Changes to a nanobody against a Clostridium sensor kinase domain

The target was the sensor histidine kinase NatK-like C-terminal domain-containing protein from Clostridium.

Target sequence: MDNNDIESAEKYLKKITKSVESLNLKVNTGNPFADAVISEKYNICINKNIEFKCNVKIPPNFKIDPFDLCILLANALDNAIEASDKIAQKNMLKFIHIRTILNKSFIIFEIKNSILGYLSENNLTTSKDDASNHGLGLLIIKNTANKYLGTTYIETSENLFTLNIMLQT

Starting nanobody, numbered sequentially rather than by an antibody scheme: QVQLQESGGGLVQPGGSLRLSCAASGSIYKFALVGWYRQVPGKERELVATIYRGGFTFFADSARGRFTISRGNAKNTVYLQMNNLKPEDTAVYYCWSQKGYDEDDETWGQGTQVTVSS

Modelled complex:
């Protein structure tokens, strides 16, 4: 199981890296693995009519295992895409904004995405629609953040969901 | 320009407690981060604790479990409660804030001395 996940991640990274090199990409975080993951998810957002904004900067001396970084970003962005994609109303804006908050001692990845406001309290439990994949993704993010003495924090409002992932450097 | 002023430092015996206060000249809720660093002479400043705007808190390993950080009701005050103090906690403690998402928007207080005598 862990070996298959690692081999899949390595193959995925190589494929994305090659695609990034062959394209004129706008994503430049300072980390080529983050660039590859974010560019892939950006393309998915285009296909799903999700507005995507990226203000991610990763210092070159930030020590994070490339697989852990890819796992964090991919799971966080996949969750955001899935949640935004559930908005069926034609006049509702679908958006994702990922950014970093930088400090000498830690980095915070902030991932904001649109949610449908009528799904607030009453639909959280019922719209947990066999959400085994949702729960697994957040658990993976939390466990990975713990490897870097970090944590996660979720904020919700009427139309906005925010996941914060903090890692110590 | 927002100004930060620390108070509450002093001399304490090992195992004792202190509460540091930081008063800002404006609302701390317009900062992305606010918190505390400390510095032992001859060493770099190190993080102790911070609060992200949404209420999320973070502690260095040396402080986790012993220290707590909170915001005051007046929206311009940050507290650091330090319990079970050890001699290695002896340092100058700085209130610190970061307005935006880039490191270059930092503001520092003047510092308050905490001394834990063995």
């Amino acid at each position: 199981m862990d070996n298959n996940d690692i081999e899949s991640a390595e193959k995925y990274l190589k494929k994305i890296t090659k695609s990034v090199e062959s394209l004129n990409l706008k994503v430049n975080t300072g980390n080529p693995f983050a660039d590859a993951v974010i560019s892939e998810k950006y393309n998915i957002c285009i296909n799903k009519n999700i507005e995507f904004k990226c203000n991610v900067k990763i210092p070159p001396n930030f020590k994070i295992d490339p697989f852990d970084l890819c796992i964090l970003l991919a799971n966080a962005l996949d969750n955001a895409i899935e949640a935004s994609d559930k908005i069926a109303q034609k006049n509702m804006l679908k958006f994702i904004h990922i950014r970093t908050i930088l400090n000498k001692s830690f980095i915070i990845f902030e991932i904001k995405n649109s949610i449908l406001g009528y799904l607030s309290e009453n639909n959280l439990t019922t719209s947990k629609d066999d959400a085994s994949n949702h729960g697994l993704g957040l658990l993976i993010i939390k466990n990975t953040a713990n490897k870097y003495l970090g944590t996660t924090y979720i904020e919700t409002s009427e139309n906005l969901f925010t996941l914060n992932i903090m890692l110590q450097t | 320009q927002v100004q930060l002023q620390e108070s509450g430092g002093g001399l304490v015996q090992p195992g004792g407690s202190l509460r540091l206060s930081c008063a800002a000249s404006g609302s701390i809720y317009k900062f992305a981060l606010v918190g505390w660093y400390r510095q032992v002479p001859g060493k770099e400043r190190e993080l102790v604790a911070t609060i992200y705007r949404g209420g999320f808190t973070f502690f260095a390993d040396s402080a986790r479990g012993r220290f707590t950080i909170s915001r005051g009701n007046a929206k311009n005050t940050v507290y650091l409660q330090m319990n079970n103090l050890k001699p290695e906690d002896t340092a100058v403690y700085y209130c610190w804030s970061q307005k935006g998402y880039d490191e270059d928007d930092e503001t520092w207080g003047q510092g308050t001395q905490v001394t834990v005598s063995s």

All structures and outcomes here were computed by a predictive model, not measured.

The first mutant changed leucine 33 to phenylalanine in CDR1 and was predicted to improve binding greatly. The starting nanobody had no reliable placement on the target, whereas this one settled with Phe33 against the target's Ile101, Phe106 and Ile108. A broad aromatic ring probably covered this hydrophobic strand surface better than leucine could. The mutant became the running best.

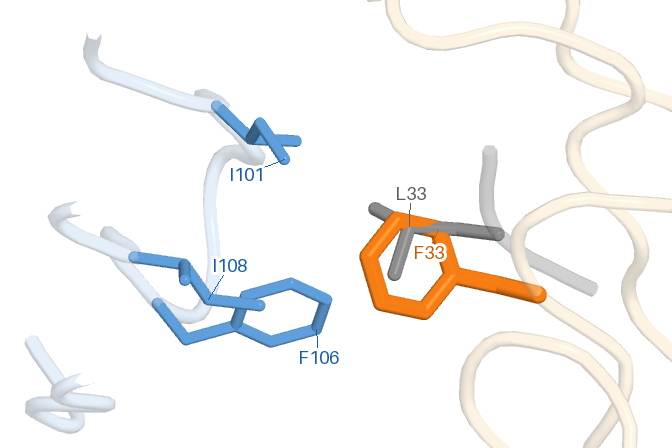
Leucine 33 to phenylalanine by the target's Ile101, Phe106 and Ile108, with the old side chain gray, the new one orange and target residues blue. The close-ups each come from a single predicted structure, whose polar contacts are dashed; the text follows the consensus of the predictions, so the two can differ.

Next door, alanine 32 to isoleucine ranked higher and was kept. Alanine had made no consistent contact, but isoleucine reached the target's Ile101, plausibly extending the hydrophobic patch. In CDR3, Gln98 and Tyr101 gained hydrogen bonds to the backbone of the target's Leu102, while the binder's Thr50 met the target's Phe106. The binder's Arg53 left the like-charged target Arg99, though it and Glu103 each gave up a hydrogen bond.

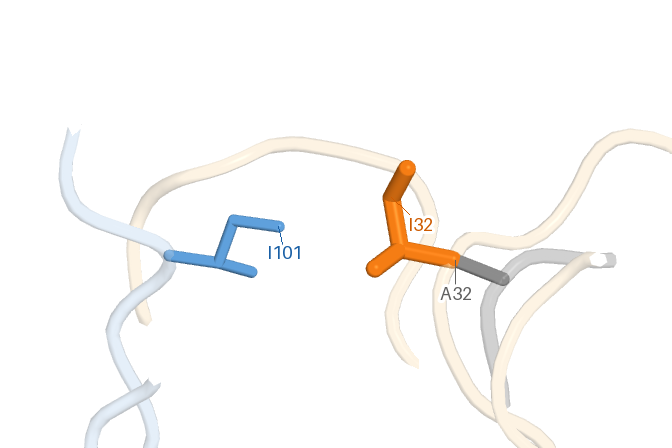
Alanine 32 to isoleucine, with the target's Ile101.

Changing glutamate 103 to proline in CDR3 was predicted to be very harmful. Glutamate had rested against the target's Lys104, and proline lay against its Leu102 instead. The binder also lost the backbone bond from Tyr101 to target Leu102, the bond from Glu106 to target Asn103, and the Ile32 contact. Proline restricts the backbone and may have bent the loop away from its partners.

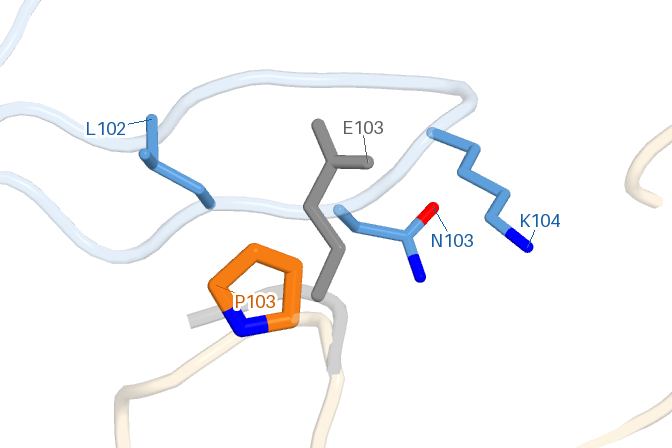
Glutamate 103 to proline, with the target's Leu102, Asn103 and Lys104.

A mutant combining glutamine 98 to asparagine with glutamate 103 to phenylalanine was far less likely to bind, by the model. No dependable pose remained. Gln98 had hydrogen-bonded to the target's Leu102 backbone and Asn103, which a shorter amide might not reach, and phenylalanine removed a negative charge beside the target's Lys104. Either change could have been responsible.

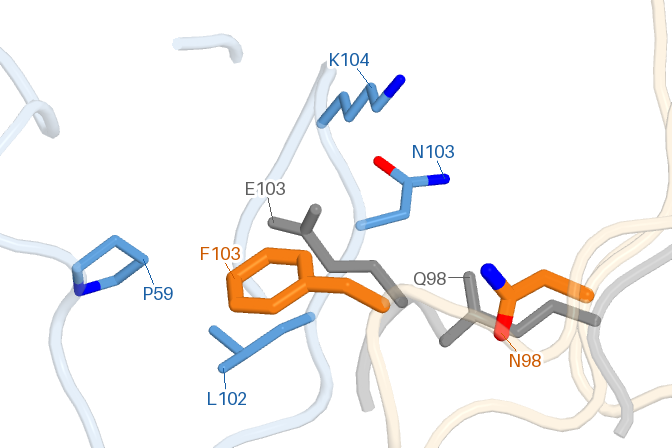
Glutamine 98 to asparagine and glutamate 103 to phenylalanine, with the target's Leu102, Asn103 and Lys104.

Tyrosine 101 to glutamate, also in CDR3, underperformed in silico. Tyrosine had lain against the target's Arg99 and Ile101 and hydrogen-bonded to the arginine. Glutamate kept the Ile101 contact and the backbone bond to target Leu102, and formed a salt bridge with Arg99, but the binder's Arg53 now sat near that arginine too. The charge pair apparently did not make up for the lost ring.

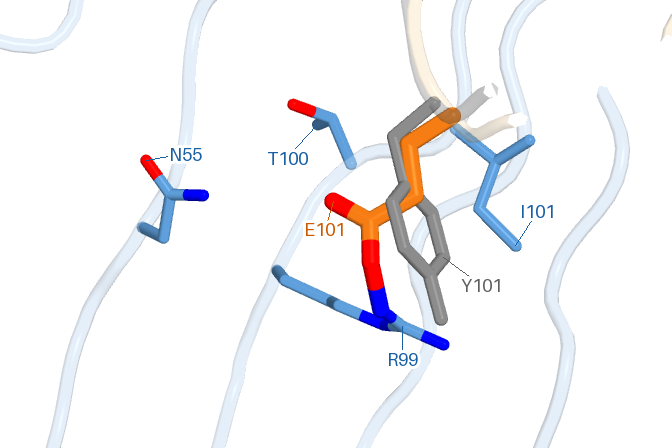
Tyrosine 101 to glutamate, with the target's Arg99 and Ile101.

In CDR2, phenylalanine 56 to isoleucine was predicted to impair binding. The ring had spanned the target's Thr151 and Tyr153, while isoleucine touched only Tyr153. The binder's Ile32 contact and Glu106 hydrogen bond also disappeared. A smaller, branched side chain seemed to cover too little of this strand.

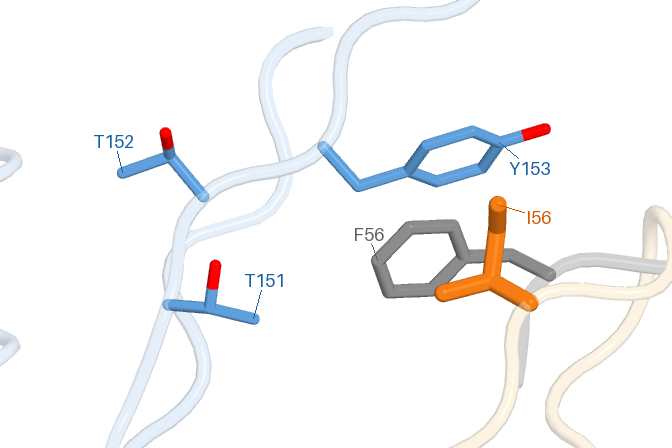
Phenylalanine 56 to isoleucine, with the target's Thr151 and Tyr153.

Tyrosine 52 to phenylalanine, together with phenylalanine 56 to asparagine, ranked lower. Phe52 kept the tyrosine's contacts with the target's Ile101, Ile108, Tyr153 and Asn164 but, lacking a hydroxyl, could not hydrogen-bond to Asn164. Asn56 fell short of target Thr151, as isoleucine had. The binder's Tyr37 and Glu106 also lost their bonds to target Asn103. The cost could not be divided between the two changes.

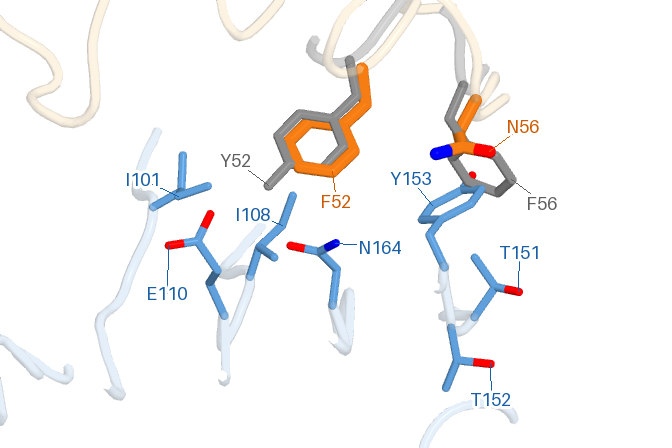
Tyrosine 52 to phenylalanine and phenylalanine 56 to asparagine, with the target's Ile108, Thr151, Tyr153 and Asn164.

The next mutant paired phenylalanine 56 to leucine with aspartate 102 to glycine, and it underperformed badly in silico. The model could no longer place the nanobody with confidence. The changes removed both the ring over the target's Thr151 and Tyr153 and a CDR3 salt bridge to its Lys57. Glycine may also have loosened the loop, but neither change was tested alone.

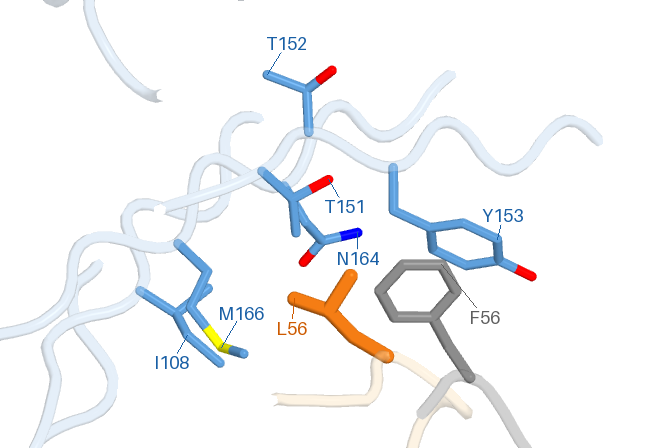
Phenylalanine 56 to leucine, with the target's Thr151, Tyr153 and Met166.

Arginine 53 to tryptophan in CDR2 was predicted to impair binding severely. Arginine had formed salt bridges with the target's Glu110 and Glu155, and tryptophan found no lasting contact. This acidic spot evidently suited a long, positive side chain better than a bulky neutral one.

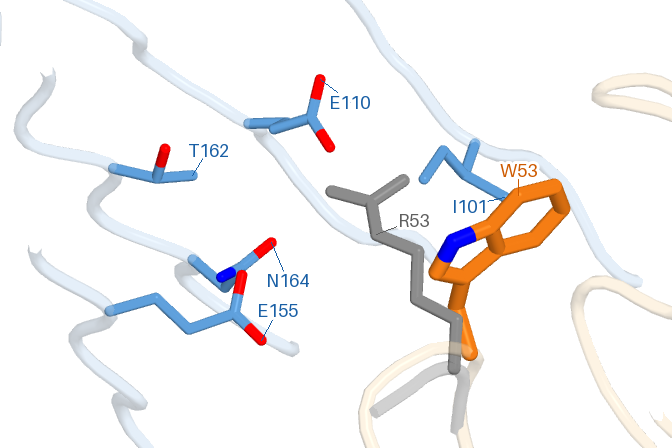
Arginine 53 to tryptophan, with the target's Glu110 and Glu155.

With glutamate 103 changed to leucine, the nanobody was less likely to bind, by the model. Leucine touched the target's Leu102 and Asn103 as well as Lys104, and the binder's Arg53 gained a hydrogen bond to target Asn164, but its Glu106 lost the one to Asn103. Wider contact did not help. Every replacement at 103 had removed an acid near the target's lysine, which may have mattered more.

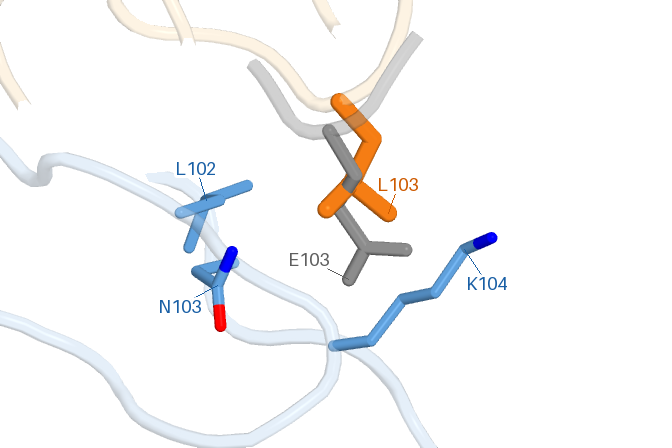
Glutamate 103 to leucine, with the target's Leu102, Asn103 and Lys104.

Phenylalanine 59 to glutamine in CDR2 ranked far lower. Phenylalanine had only grazed the target's Gln168, whereas the new residue hydrogen-bonded to it through its backbone, and the binder's Gly54 gained a backbone bond to target Tyr153. These contacts did not explain the drop. The ring may have been supporting the nanobody's own structure.

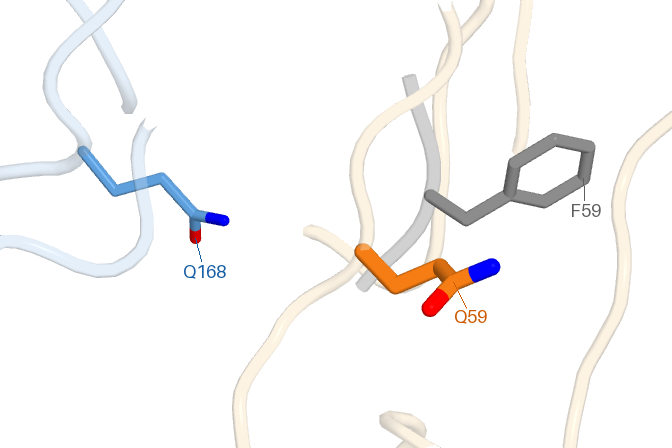
Phenylalanine 59 to glutamine, with the target's Gln168.

Changing glutamine 98 to isoleucine was predicted to be highly harmful. Isoleucine's side chain could not make the hydrogen bonds to the target's Leu102 backbone and Asn103, and no reliable pose was found. Together with the earlier asparagine mutant, this suggested that the position needed both polarity and reach.

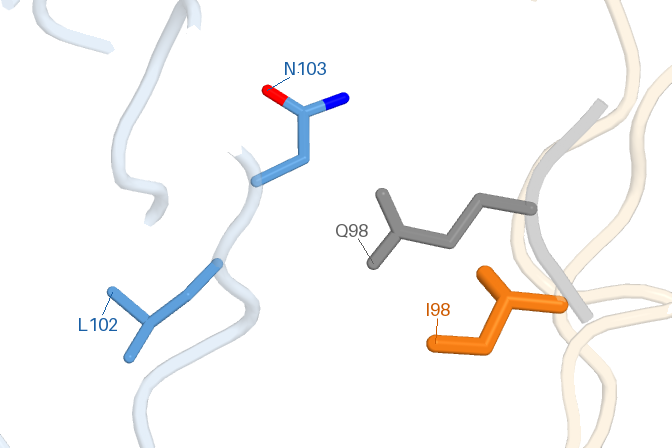
Glutamine 98 to isoleucine, with the target's Leu102 and Asn103.

A mutant carrying phenylalanine 58 to leucine in CDR2 and glutamate 106 to glutamine in CDR3 underperformed in silico. Phe58 had covered the target's Ile108, Thr151 and Met166; leucine kept only Met166 of these and picked up target Phe106. Gln106 merely brushed the target's Asn103, where glutamate had made a hydrogen bond. New contacts from the binder's Gly54 and Phe56 apparently did not compensate, and either change could have caused the decline.

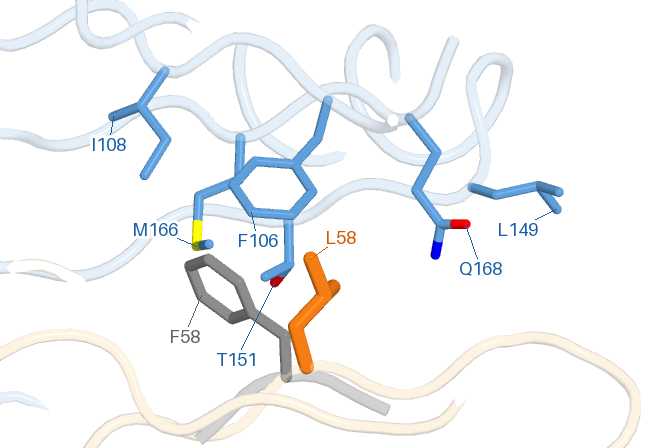
Phenylalanine 58 to leucine, with the target's Phe106, Ile108, Thr151 and Met166.

Glycine 54 to aspartate, combined with phenylalanine 56 to tyrosine, was predicted to impair binding. Tyr56 preserved the contacts with the target's Thr151 and Tyr153. Glycine had only skimmed Tyr153, and aspartate put a negative charge near the target's Glu155. Repulsion was the more obvious suspect, although the pairing left that unproven.

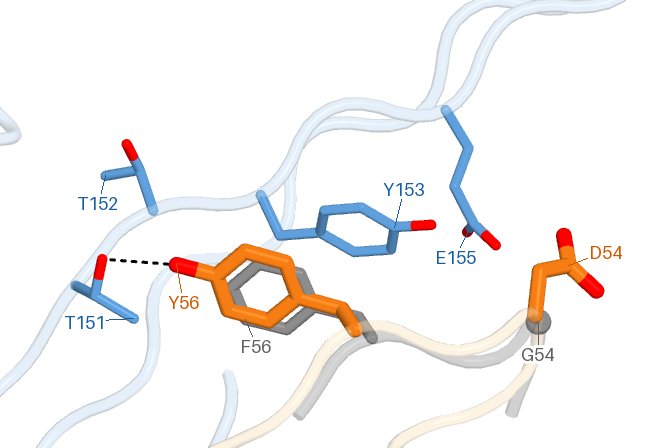
Glycine 54 to aspartate and phenylalanine 56 to tyrosine, with the target's Thr151, Tyr153 and Glu155.

Back in CDR1, isoleucine 32 to tyrosine outperformed the running best in silico and replaced it. Both residues lay against the target's Ile101. The binder's Phe56 gained target Met166, while its Phe33 slipped off Ile101 and its framework Tyr37 lost contact with target Asn103 and Ser105. The larger ring may have reseated the nanobody, but the contacts gave no clear reason for the gain.

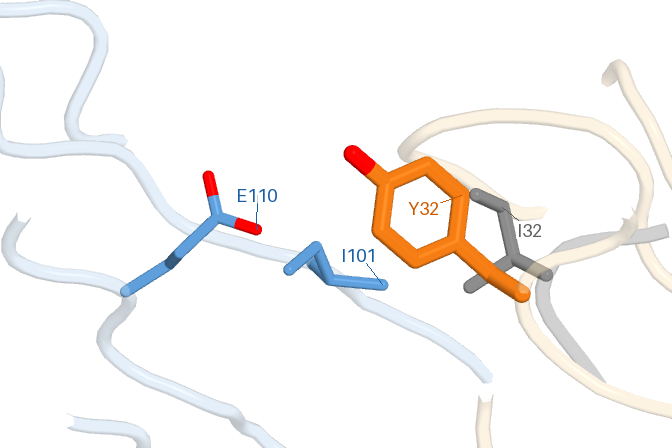
Isoleucine 32 to tyrosine, with the target's Ile101 and Glu110.

Tyrosine 52 to arginine made binding much less likely, by the model. Arginine formed a salt bridge with the target's Glu110 and hydrogen bonds to its Tyr153 and Asn164, but gave up the tyrosine's packing against Ile108 and Asn164. The binder's Arg53 lost its own bridge to Glu110, and Thr50 and Phe56 lost hydrophobic contacts, although Phe33 and Tyr37 recovered theirs. The new charge seemed to displace an existing charge pair while leaving a nonpolar surface less well covered.

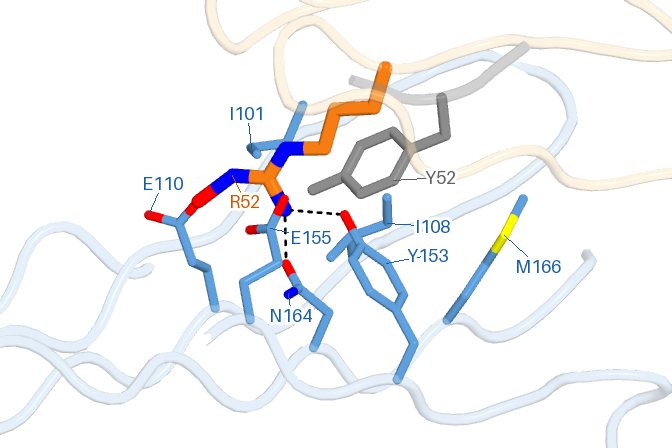
Tyrosine 52 to arginine, with the target's Ile108, Glu110, Tyr153 and Asn164.

Phenylalanine 56 to tryptophan, with aspartate 104 to serine in CDR3, was predicted to be helpful, and both changes were carried forward. Tryptophan retained the target's Thr151, Tyr153 and Met166 and extended to its Phe106. Neither aspartate nor serine at binder position 104 made a persistent contact. The larger ring was the likelier source of the gain, though it was not tested alone.

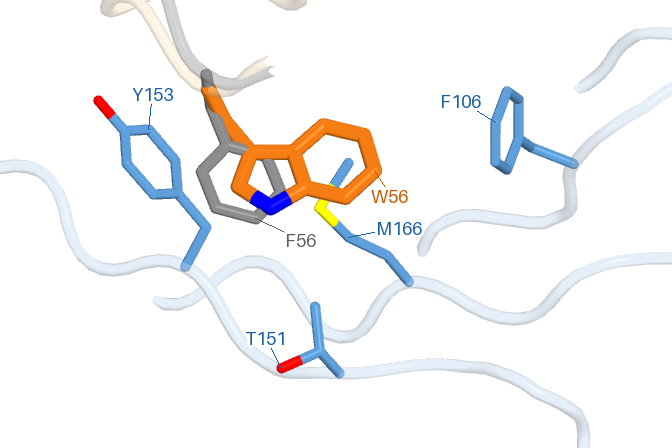
Phenylalanine 56 to tryptophan, with the target's Phe106, Thr151, Tyr153 and Met166.

Phenylalanine 33 to tyrosine ranked much lower. The ring still met the target's Ile101 and Ile108 but left its Phe106, as did the binder's Leu47. The binder's Tyr52 lost both its contact with target Ile108 and its bond to Asn164, despite gains at Tyr37 and Trp56. The added hydroxyl probably fitted poorly in this hydrophobic patch and displaced its neighbors.

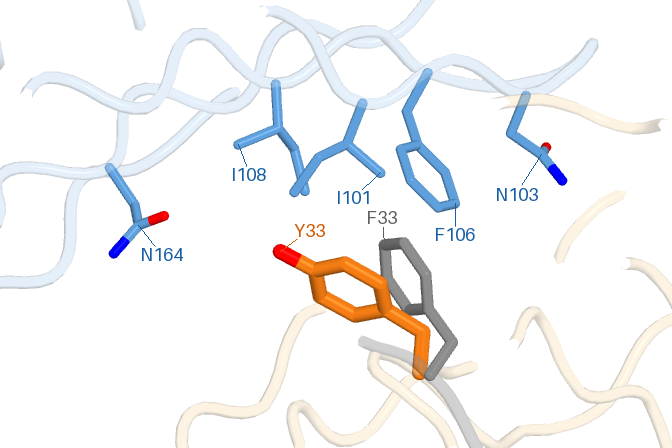
Phenylalanine 33 to tyrosine, with the target's Ile101, Phe106 and Ile108.

The best design overall carried Tyr32, Phe33, Trp56 and Ser104. It ranked far higher than the starting nanobody and had a confidently predicted interface.

Final sequence: QVQLQESGGGLVQPGGSLRLSCAASGSIYKFYFVGWYRQVPGKERELVATIYRGGWTFFADSARGRFTISRGNAKNTVYLQMNNLKPEDTAVYYCWSQKGYDESDETWGQGTQVTVSS

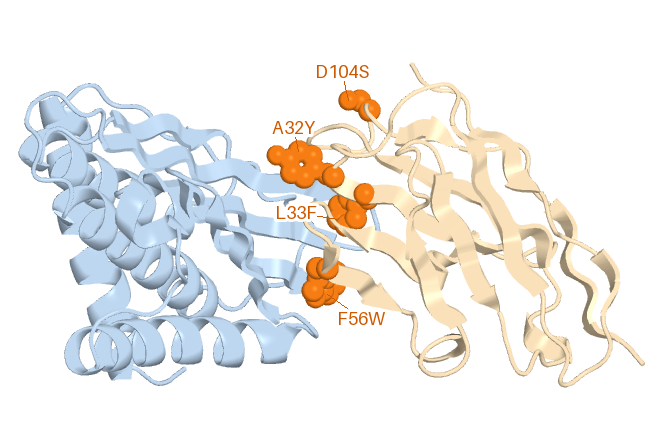
The final complex, with the target pale blue, the binder pale orange and the side chains that differ from the start as orange spheres.

For this target, the predictions favored aromatic cover over the strand surface formed by Ile101, Phe106, Ile108, Thr151, Tyr153 and Met166. On the binder, that meant phenylalanine at 33, a large ring at 56, probably best as tryptophan, and tyrosines at 32 and 52. In the final model those tyrosines also hydrogen-bonded to the target's Glu110 and Asn164, respectively. Keeping the binder's Phe58 and Phe59 was favored too.

Around that core, the model preferred the binder's Gln98 and Tyr101 bonded to the target's Leu102 backbone, with Tyr101 also against its Arg99, and glutamate at binder position 103 beside target Lys104. Arginine was preferred over tryptophan at binder position 53, although in the final model it lay near the target's Lys112 without its earlier salt bridges.

The predictions argued against a hydroxyl on the binder's ring at 33, smaller side chains at 56, nonpolar replacements at 98 or 103 and, less certainly, an acid at 54. Trading the tyrosine at 52 or 101 for a charged residue was also disfavored, even though each trade made a new salt bridge.